The target is a DUF6894 domain-containing protein from Nitrobacteraceae.

Target sequence: MRRYYFDIREGDEIFSDEEGLELSTVEKVQEEAARSLADMARDAVRPPGDGSHQMSIEVRDDGGPVLQLRFTFEVERRRQ

Starting antibody Fv, numbered sequentially along each chain: VH: QVQLQESGPGLVKPSQTLSLTCSFSGFSLDTNNMAAGWIRQPSGKGLEWLAYIYVLNAKRYNPSLKSRLTISKDTSKNQVSLKITSVTAADTAVYFCARAHGTITRYWGQGTLVTVSS VL: DIQMTQSTSSLSASVGDRVTITCRASQRINGRLAWYQQKPGKAVKLLIYYADTLQSGVPSRFSGSGSGTDYTLTISSLQQEDFATYFCQQTFDSHYTFGQGTKLEIK

Folding the sequences together gives this model.
Amino acid sequence: MRRYYFDIREGDEIFSDEEGLELSTVEKVQEEAARSLADMARDAVRPPGDGSHQMSIEVRDDGGPVLQLRFTFEVERRRQ
Amino acid sequence: QVQLQESGPGLVKPSQTLSLTCSFSGFSLDTNNMAAGWIRQPSGKGLEWLAYIYVLNAKRYNPSLKSRLTISKDTSKNQVSLKITSVTAADTAVYFCARAHGTITRYWGQGTLVTVSS
Amino acid sequence: DIQMTQSTSSLSASVGDRVTITCRASQRINGRLAWYQQKPGKAVKLLIYYADTLQSGVPSRFSGSGSGTDYTLTISSLQQEDFATYFCQQTFDSHYTFGQGTKLEIK
Repeated sequence: MRRYYFDIREGDEIFSDEEGLELSTVEKVQEEAARSLADMARDAVRPPGDGSHQMSIEVRDDGGPVLQLRFTFEVERRRQ
Repeated sequence: QVQLQESGPGLVKPSQTLSLTCSFSGFSLDTNNMAAGWIRQPSGKGLEWLAYIYVLNAKRYNPSLKSRLTISKDTSKNQVSLKITSVTAADTAVYFCARAHGTITRYWGQGTLVTVSS
Repeated sequence: DIQMTQSTSSLSASVGDRVTITCRASQRINGRLAWYQQKPGKAVKLLIYYADTLQSGVPSRFSGSGSGTDYTLTISSLQQEDFATYFCQQTFDSHYTFGQGTKLEIK
């Protein structure tokens, strides 16, 4: 059982997790990060005007970085 | 201490819009993995999740109610608001503000009763 | 939607008893289940998340278990302050559906 902190990055912005969540396995950590990222990413599928958009969850514990999940949404129009 | 305080109209007439506000203290809505939102409980019935809003302004709605719900936040006031349009007697309930960490609803307010009646 | 069923709506027990409350999901939810305690006029309290992880500050007499579709909340030695209504909630998908609740009454 360790406490994991789930920081969100979008562009130059970082939103730090100050509470953390106690989880027993890295597999649970990865699934929580993935579900949280998916919940946030649904609105990002229509990015303003440019061809790409990226956000990530960066997970750490008291010993430092554990894993990172990255969502990238890219549009390449073939008829422009 | 983390505190969640609901504010609502008490009484709303049918077909009108119900507006609710939740004020948070003890943390900022700009902290990560924090979703805030609303859960309701009709009298003598179970709990029904309504909506969450996330730090990146992503929004999740109960699909059976999505067409009538609007959630928003004002980070400068540390507030989250919910609107429900075209209310009927079925919308009479205690409305709880909630704060989630990821998918986990960690903190709840005490609830505010809203009655829909002529 | 994933339906969450608490088959017992009301349960009576005495202080000191071991109490078990059950919750069934309409499909497998991979342990993505939370338990809540509700008392009249008070904020709802998170007890257990991920089926078996105790929330900070919750007494150790509370425990959760289960997998697949069947989950339980156990109070190992019932105290006077434990009479309340208990709800399960699936956190497997983005609909976050709740069980109907089980009211625990203490004689």

Every structure and binding outcome here is a computed prediction, with no measurement behind it.

## Round 1

Are heavy-chain N to Y at position 32, L to F at position 56 and G to K at position 102 bad news for binding?

Result: Yes, predicted binding suffers greatly, and the starting design remains the parent sequence.

In the parent sequence, heavy-chain N32 hydrogen-bonds to the target's F6 and S16 backbone, L56 nestles against target I8, F15 and M40, and G102 grazes target E32. All three replacements are larger, so crowding is plausible, but the variant cannot be placed reliably.

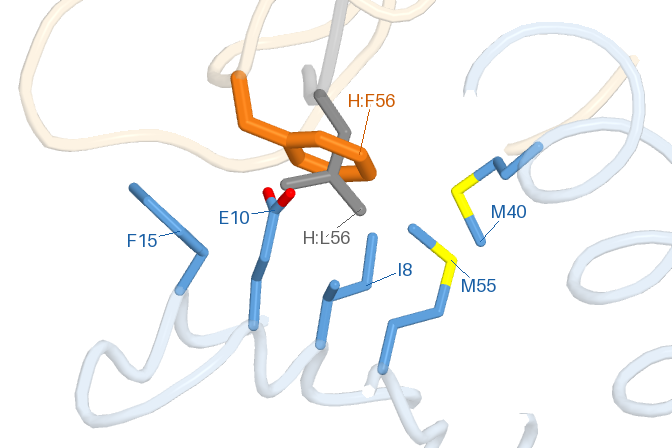
Heavy-chain L to F at position 56, old side chain gray and new orange, with target I8, E10, F15, M40 and M55 in blue. In every panel, a dashed line is a polar contact in that particular model; the discussion ignores those that don't recur across predictions.

## Round 2

Can we order heavy-chain L to H at position 56 and K to R at position 59, plus light-chain Y to K at position 50, without losing binding?

Result: No, binding is predicted to drop sharply. The parent sequence stays.

No dependable complex emerges. Histidine may be too polar for the greasy patch around heavy-chain L56, and lysine lacks the ring that light-chain Y50 lays against target L23 and E32. Heavy-chain K59 bonds to target D43 through its backbone, which arginine could also do.

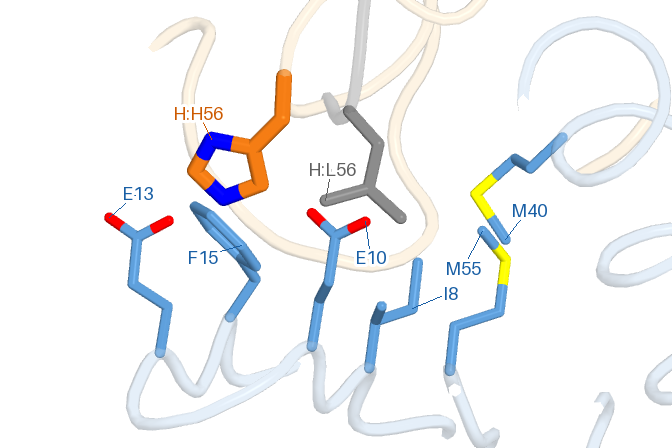
Heavy-chain L to H at position 56, overlaid on the parent pose near target I8, F15 and M40.

## Round 3

Do heavy-chain D to V at position 30 and T to H at position 103 weaken or strengthen binding?

Result: Neither; predicted binding is steady, and the parent sequence stands.

Heavy-chain position 30 only brushes target F15 either way. H103 gives up threonine's hydrogen bonds to target E32 and makes one to target D39, which heavy-chain Y54 releases. The trade seems roughly even.

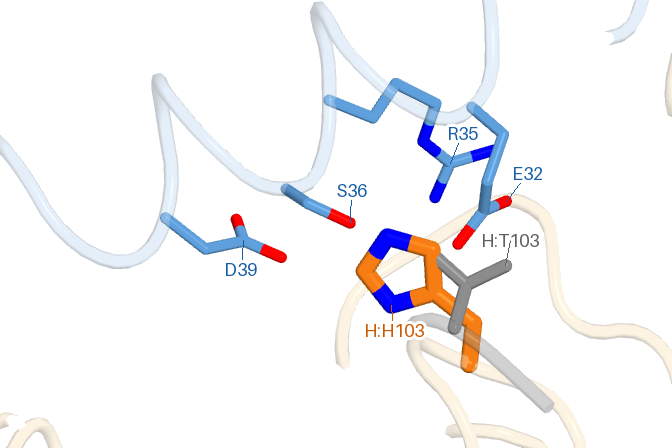
Heavy-chain T to H at position 103, with target E32, R35, S36 and D39.

## Round 4

Would passing over heavy-chain N to V at position 32 and K to R at position 59 mean missing a better binder?

Result: No, modelled binding is about the same, and neither substitution is kept.

Valine loses asparagine's hydrogen bonds and close packing, but heavy-chain N33 picks up target I8, perhaps compensating. Heavy-chain R59 retains the backbone bond to target D43.

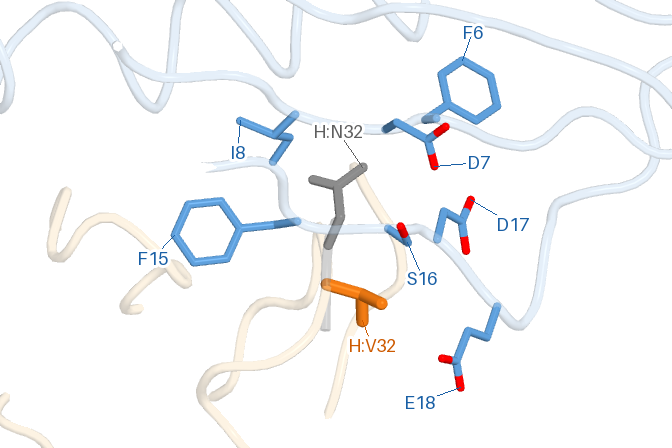
Heavy-chain N to V at position 32, with target F6, I8, F15 and S16.

## Round 5

What is your best estimate for heavy-chain R to K at position 99 and R to L at position 106: is binding strengthened, weakened or preserved?

Result: Preserved, by this prediction. The parent sequence is unchanged.

Heavy-chain K99 keeps the salt bridge to target E19. L106 loses its predecessor's bridge to E19 and bond to target G20, but also removes a positive charge near target R3, which may offset the cost.

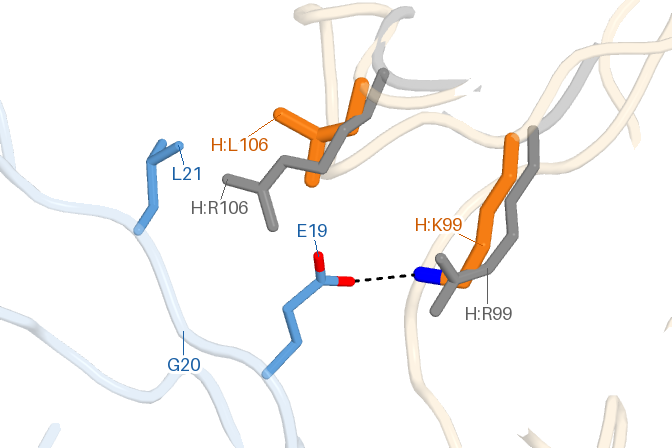
Heavy-chain R to L at position 106 and R to K at position 99, with target E19, G20 and L21.

## Round 6

How would you classify heavy-chain N to S at position 32 and V to G at position 55, with light-chain F to Y at position 92: enhancing, neutral or detrimental?

Result: Detrimental to predicted affinity, so the parent sequence stays.

Glycine removes the heavy-chain side chain that rests on target F15 and may loosen the loop. Without a trustworthy model of the complex, that remains a guess among three substitutions.

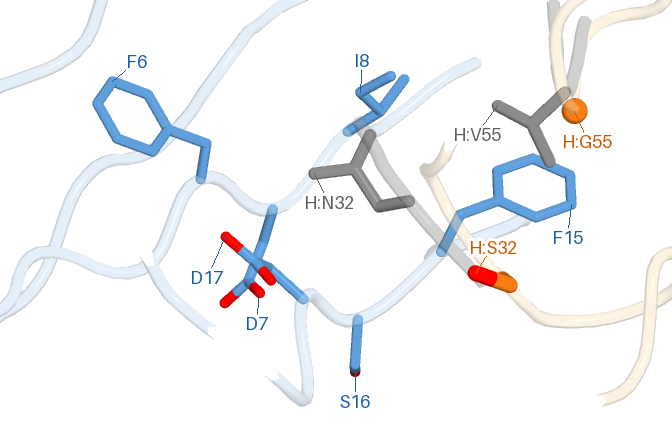
Heavy-chain N to S at position 32 and V to G at position 55, overlaid on the parent pose near target F6, I8 and F15.

## Round 7

Are light-chain R to K at position 32 and Y to K at position 50 bad news for binding?

Result: Yes, computed binding suffers badly, and both are discarded.

In the parent sequence, light-chain R32 pairs with target E31, while Y50 touches target L23 and hydrogen-bonds to E32. The variant's placement is uncertain. Lysine at 50 has now accompanied two large losses, suggesting that the tyrosine matters, though neither round isolates it.

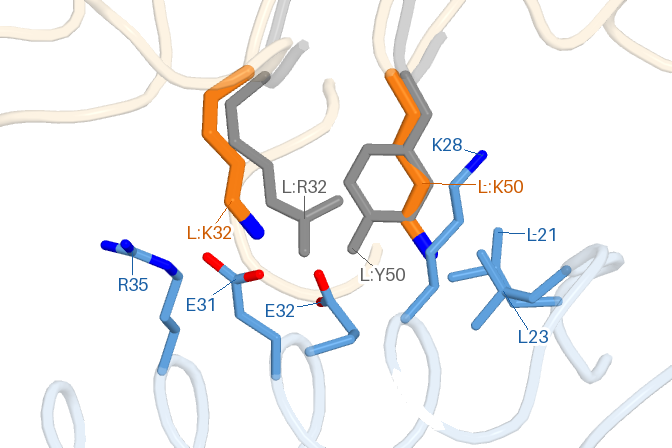
Light-chain Y to K at position 50 and R to K at position 32, overlaid on the parent pose near target L23, E31 and E32.

## Round 8

Can we order heavy-chain N to S at position 32 and light-chain H to P at position 95 without losing binding?

Result: Yes, binding is expected to improve. This becomes the parent sequence.

The smaller serine only skims target F15 and S16, but its heavy-chain neighbors step in: T31 bonds backbone to backbone with S16, and N33 meets target I8 and F15. Light-chain position 95 makes no lasting contact either way, so proline could act through loop shape. The credit cannot be divided.

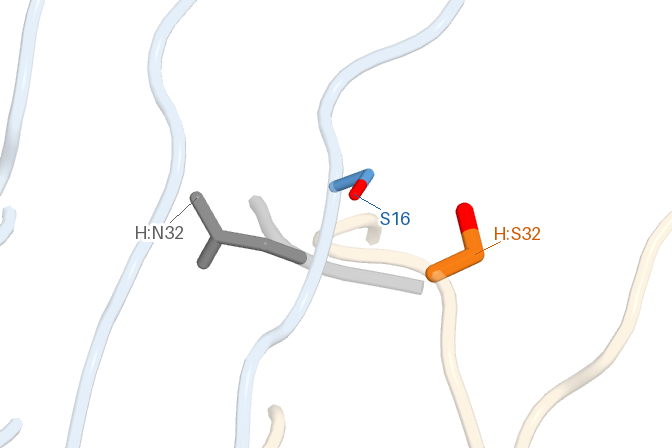
Heavy-chain N to S at position 32 beside target S16, with the old binder overlaid on the new pose.

## Round 9

Do light-chain T to S at position 91 and P to S at position 95 weaken or strengthen binding?

Result: Neither; modelled binding holds level, and the parent sequence is retained.

Light-chain S91 gains a backbone hydrogen bond to target R35, without evident benefit. Position 95 still has no stable contact, and proline there appears dispensable.

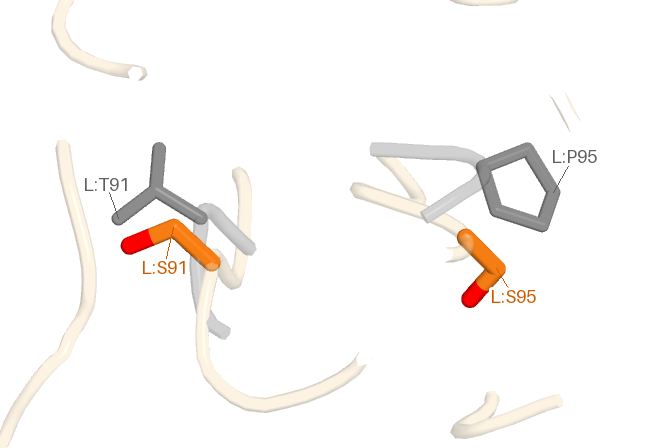
Light-chain T to S at position 91 and P to S at position 95, with no target residue near enough to draw.

## Round 10

Would skipping heavy-chain V to I at position 55 and light-chain F to Y at position 92 mean missing a better binder?

Result: Yes, it is predicted to bind better, and both join the parent sequence.

Valine touches target F15, whereas isoleucine's extra carbon extends the contact to I8 and M40. Light-chain Y92 keeps the same backbone bond to target R35. Fuller hydrophobic packing is a reasonable explanation, although the substitutions are not tested separately.

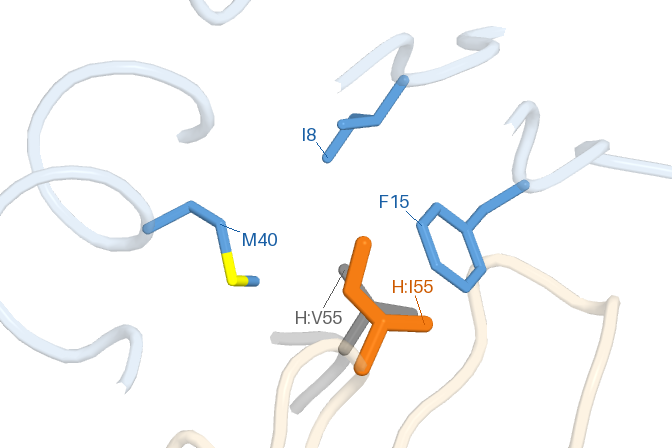
Heavy-chain V to I at position 55, with target I8, F15 and M40.

## Round 11

By your estimate, do heavy-chain R to Y at position 60 and light-chain Y to R at position 92 strengthen, weaken or preserve binding?

Result: They weaken it greatly, by this prediction. Neither is kept.

Heavy-chain R60 forms salt bridges with target D39 and D43; tyrosine still touches D39 but cannot pair charges. Light-chain R92 keeps the backbone bond to target R35 while bringing another positive charge to that region. Either change in charge could contribute.

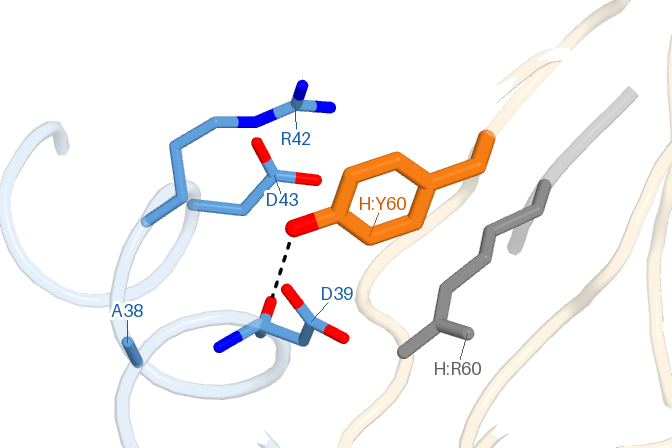
Heavy-chain R to Y at position 60, with target A38, D39, R42 and D43.

## Round 12

Is heavy-chain A to N at position 35, with light-chain G to E at position 31 and T to D at position 53, enhancing, neutral or detrimental?

Result: Detrimental to computed affinity. The parent sequence stands.

Light-chain T53 leans on target M1, and aspartate adds hydrogen bonds to target S24 and a salt bridge to K28. Those gains do not explain a decline. The other two positions make no persistent contact and may act indirectly; heavy-chain I55, for instance, loses target I8.

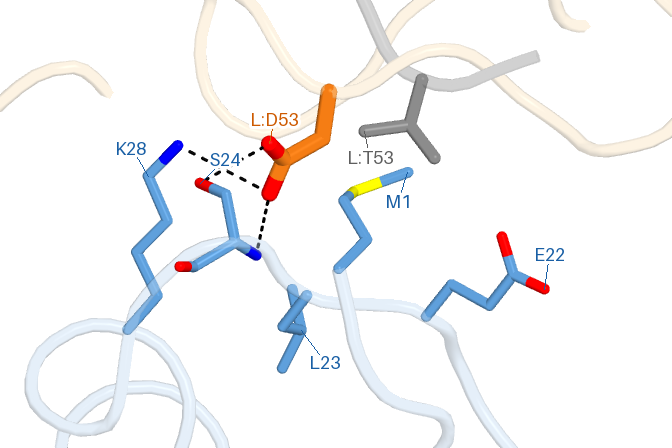
Light-chain T to D at position 53, with target M1, L23, S24 and K28.

## Round 13

Are heavy-chain T to N at position 31 and R to K at position 106 bad news for binding?

Result: Yes, predicted binding suffers, and the parent sequence stays.

Heavy-chain K106 reproduces arginine's contacts with target E19 and G20. N31 loses the backbone bond to target S16, while heavy-chain S32 takes over contacts with target F6 and I8 from N33. This reshuffling offers no clear cause.

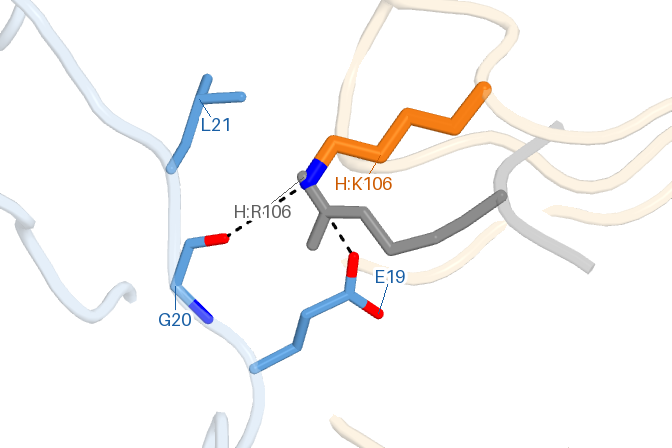
Heavy-chain R to K at position 106, with target E19, G20 and L21.

## Round 14

Can we order heavy-chain D to S at position 30 and K to P at position 59, plus light-chain T to D at position 53, without losing binding?

Result: Yes, binding is expected to improve, and all three enter the parent sequence.

Light-chain D53 again hydrogen-bonds to target S24 and pairs its negative charge with K28. Both heavy-chain positions lose their faint contacts, and the binder shifts on the target. Aspartate plausibly helps, with its companions in round 12 masking the benefit, but the heavy-chain substitutions may contribute too.

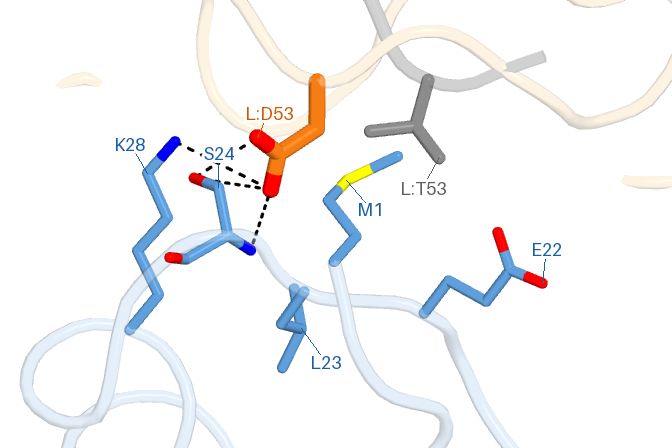
Light-chain T to D at position 53, beside target M1, S24 and K28.

## Round 15

Do light-chain N to Y at position 30 and Y to W at position 49 weaken or strengthen binding?

Result: They weaken modelled binding, and neither is carried forward.

Light-chain W49 still covers target L21 and L23 but, lacking tyrosine's hydroxyl, loses the bond to the target's E22 backbone. Neighboring Y50 loses its bond to target K28, and light-chain position 30 no longer grazes target E31. The missing hydrogen bonds may account for the decline.

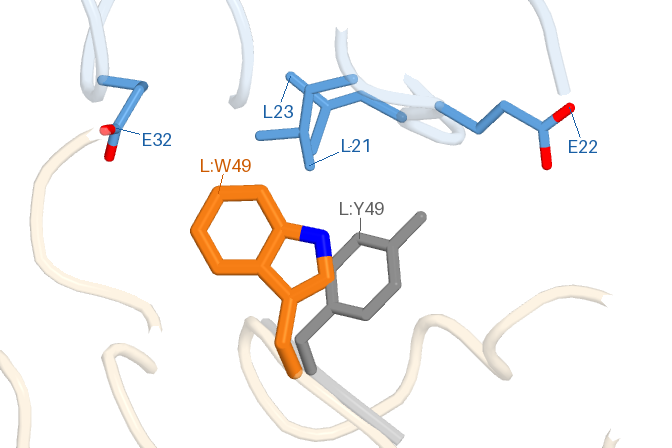
Light-chain Y to W at position 49, with target L21, E22, L23 and E32.

## What the predictions favor

The best design comes from round 14 and is predicted to bind far better than the start. It carries heavy-chain S30, S32, I55 and P59, and light-chain D53, Y92 and P95.

Final sequence: VH: QVQLQESGPGLVKPSQTLSLTCSFSGFSLSTSNMAAGWIRQPSGKGLEWLAYIYILNAPRYNPSLKSRLTISKDTSKNQVSLKITSVTAADTAVYFCARAHGTITRYWGQGTLVTVSS VL: DIQMTQSTSSLSASVGDRVTITCRASQRINGRLAWYQQKPGKAVKLLIYYADDLQSGVPSRFSGSGSGTDYTLTISSLQQEDFATYFCQQTYDSPYTFGQGTKLEIK

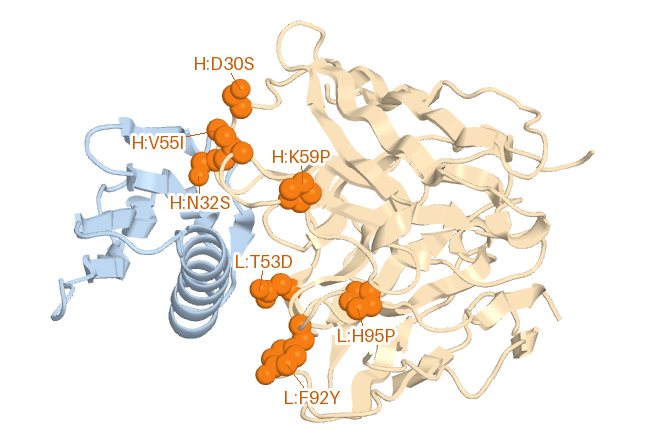
The final complex, target pale blue and binder pale orange, with side chains that differ from the start as orange spheres.

On the heavy chain, the predictions favor aliphatic side chains at 55 and 56 for the target's I8, F15 and M40 patch, and a small residue at 32 beside target S16. They favor arginine at 60 near target D39 and D43, and a positive charge facing target E19, for which position 99 appears sufficient. Heavy-chain H101 and I104 cover target L21 but are never varied.

On the light chain, they favor tyrosines at 49 and 50, combining packing around target L23 with hydrogen bonds, and aspartate at 53 facing target S24 and K28.

The models argue against combinations that crowd the heavy-chain loops, remove the side chain at heavy-chain 55 or the charge at 60, or put lysine at light-chain 50, arginine at 92 or tryptophan at 49. Because every round combines substitutions, each of these preferences remains an inference.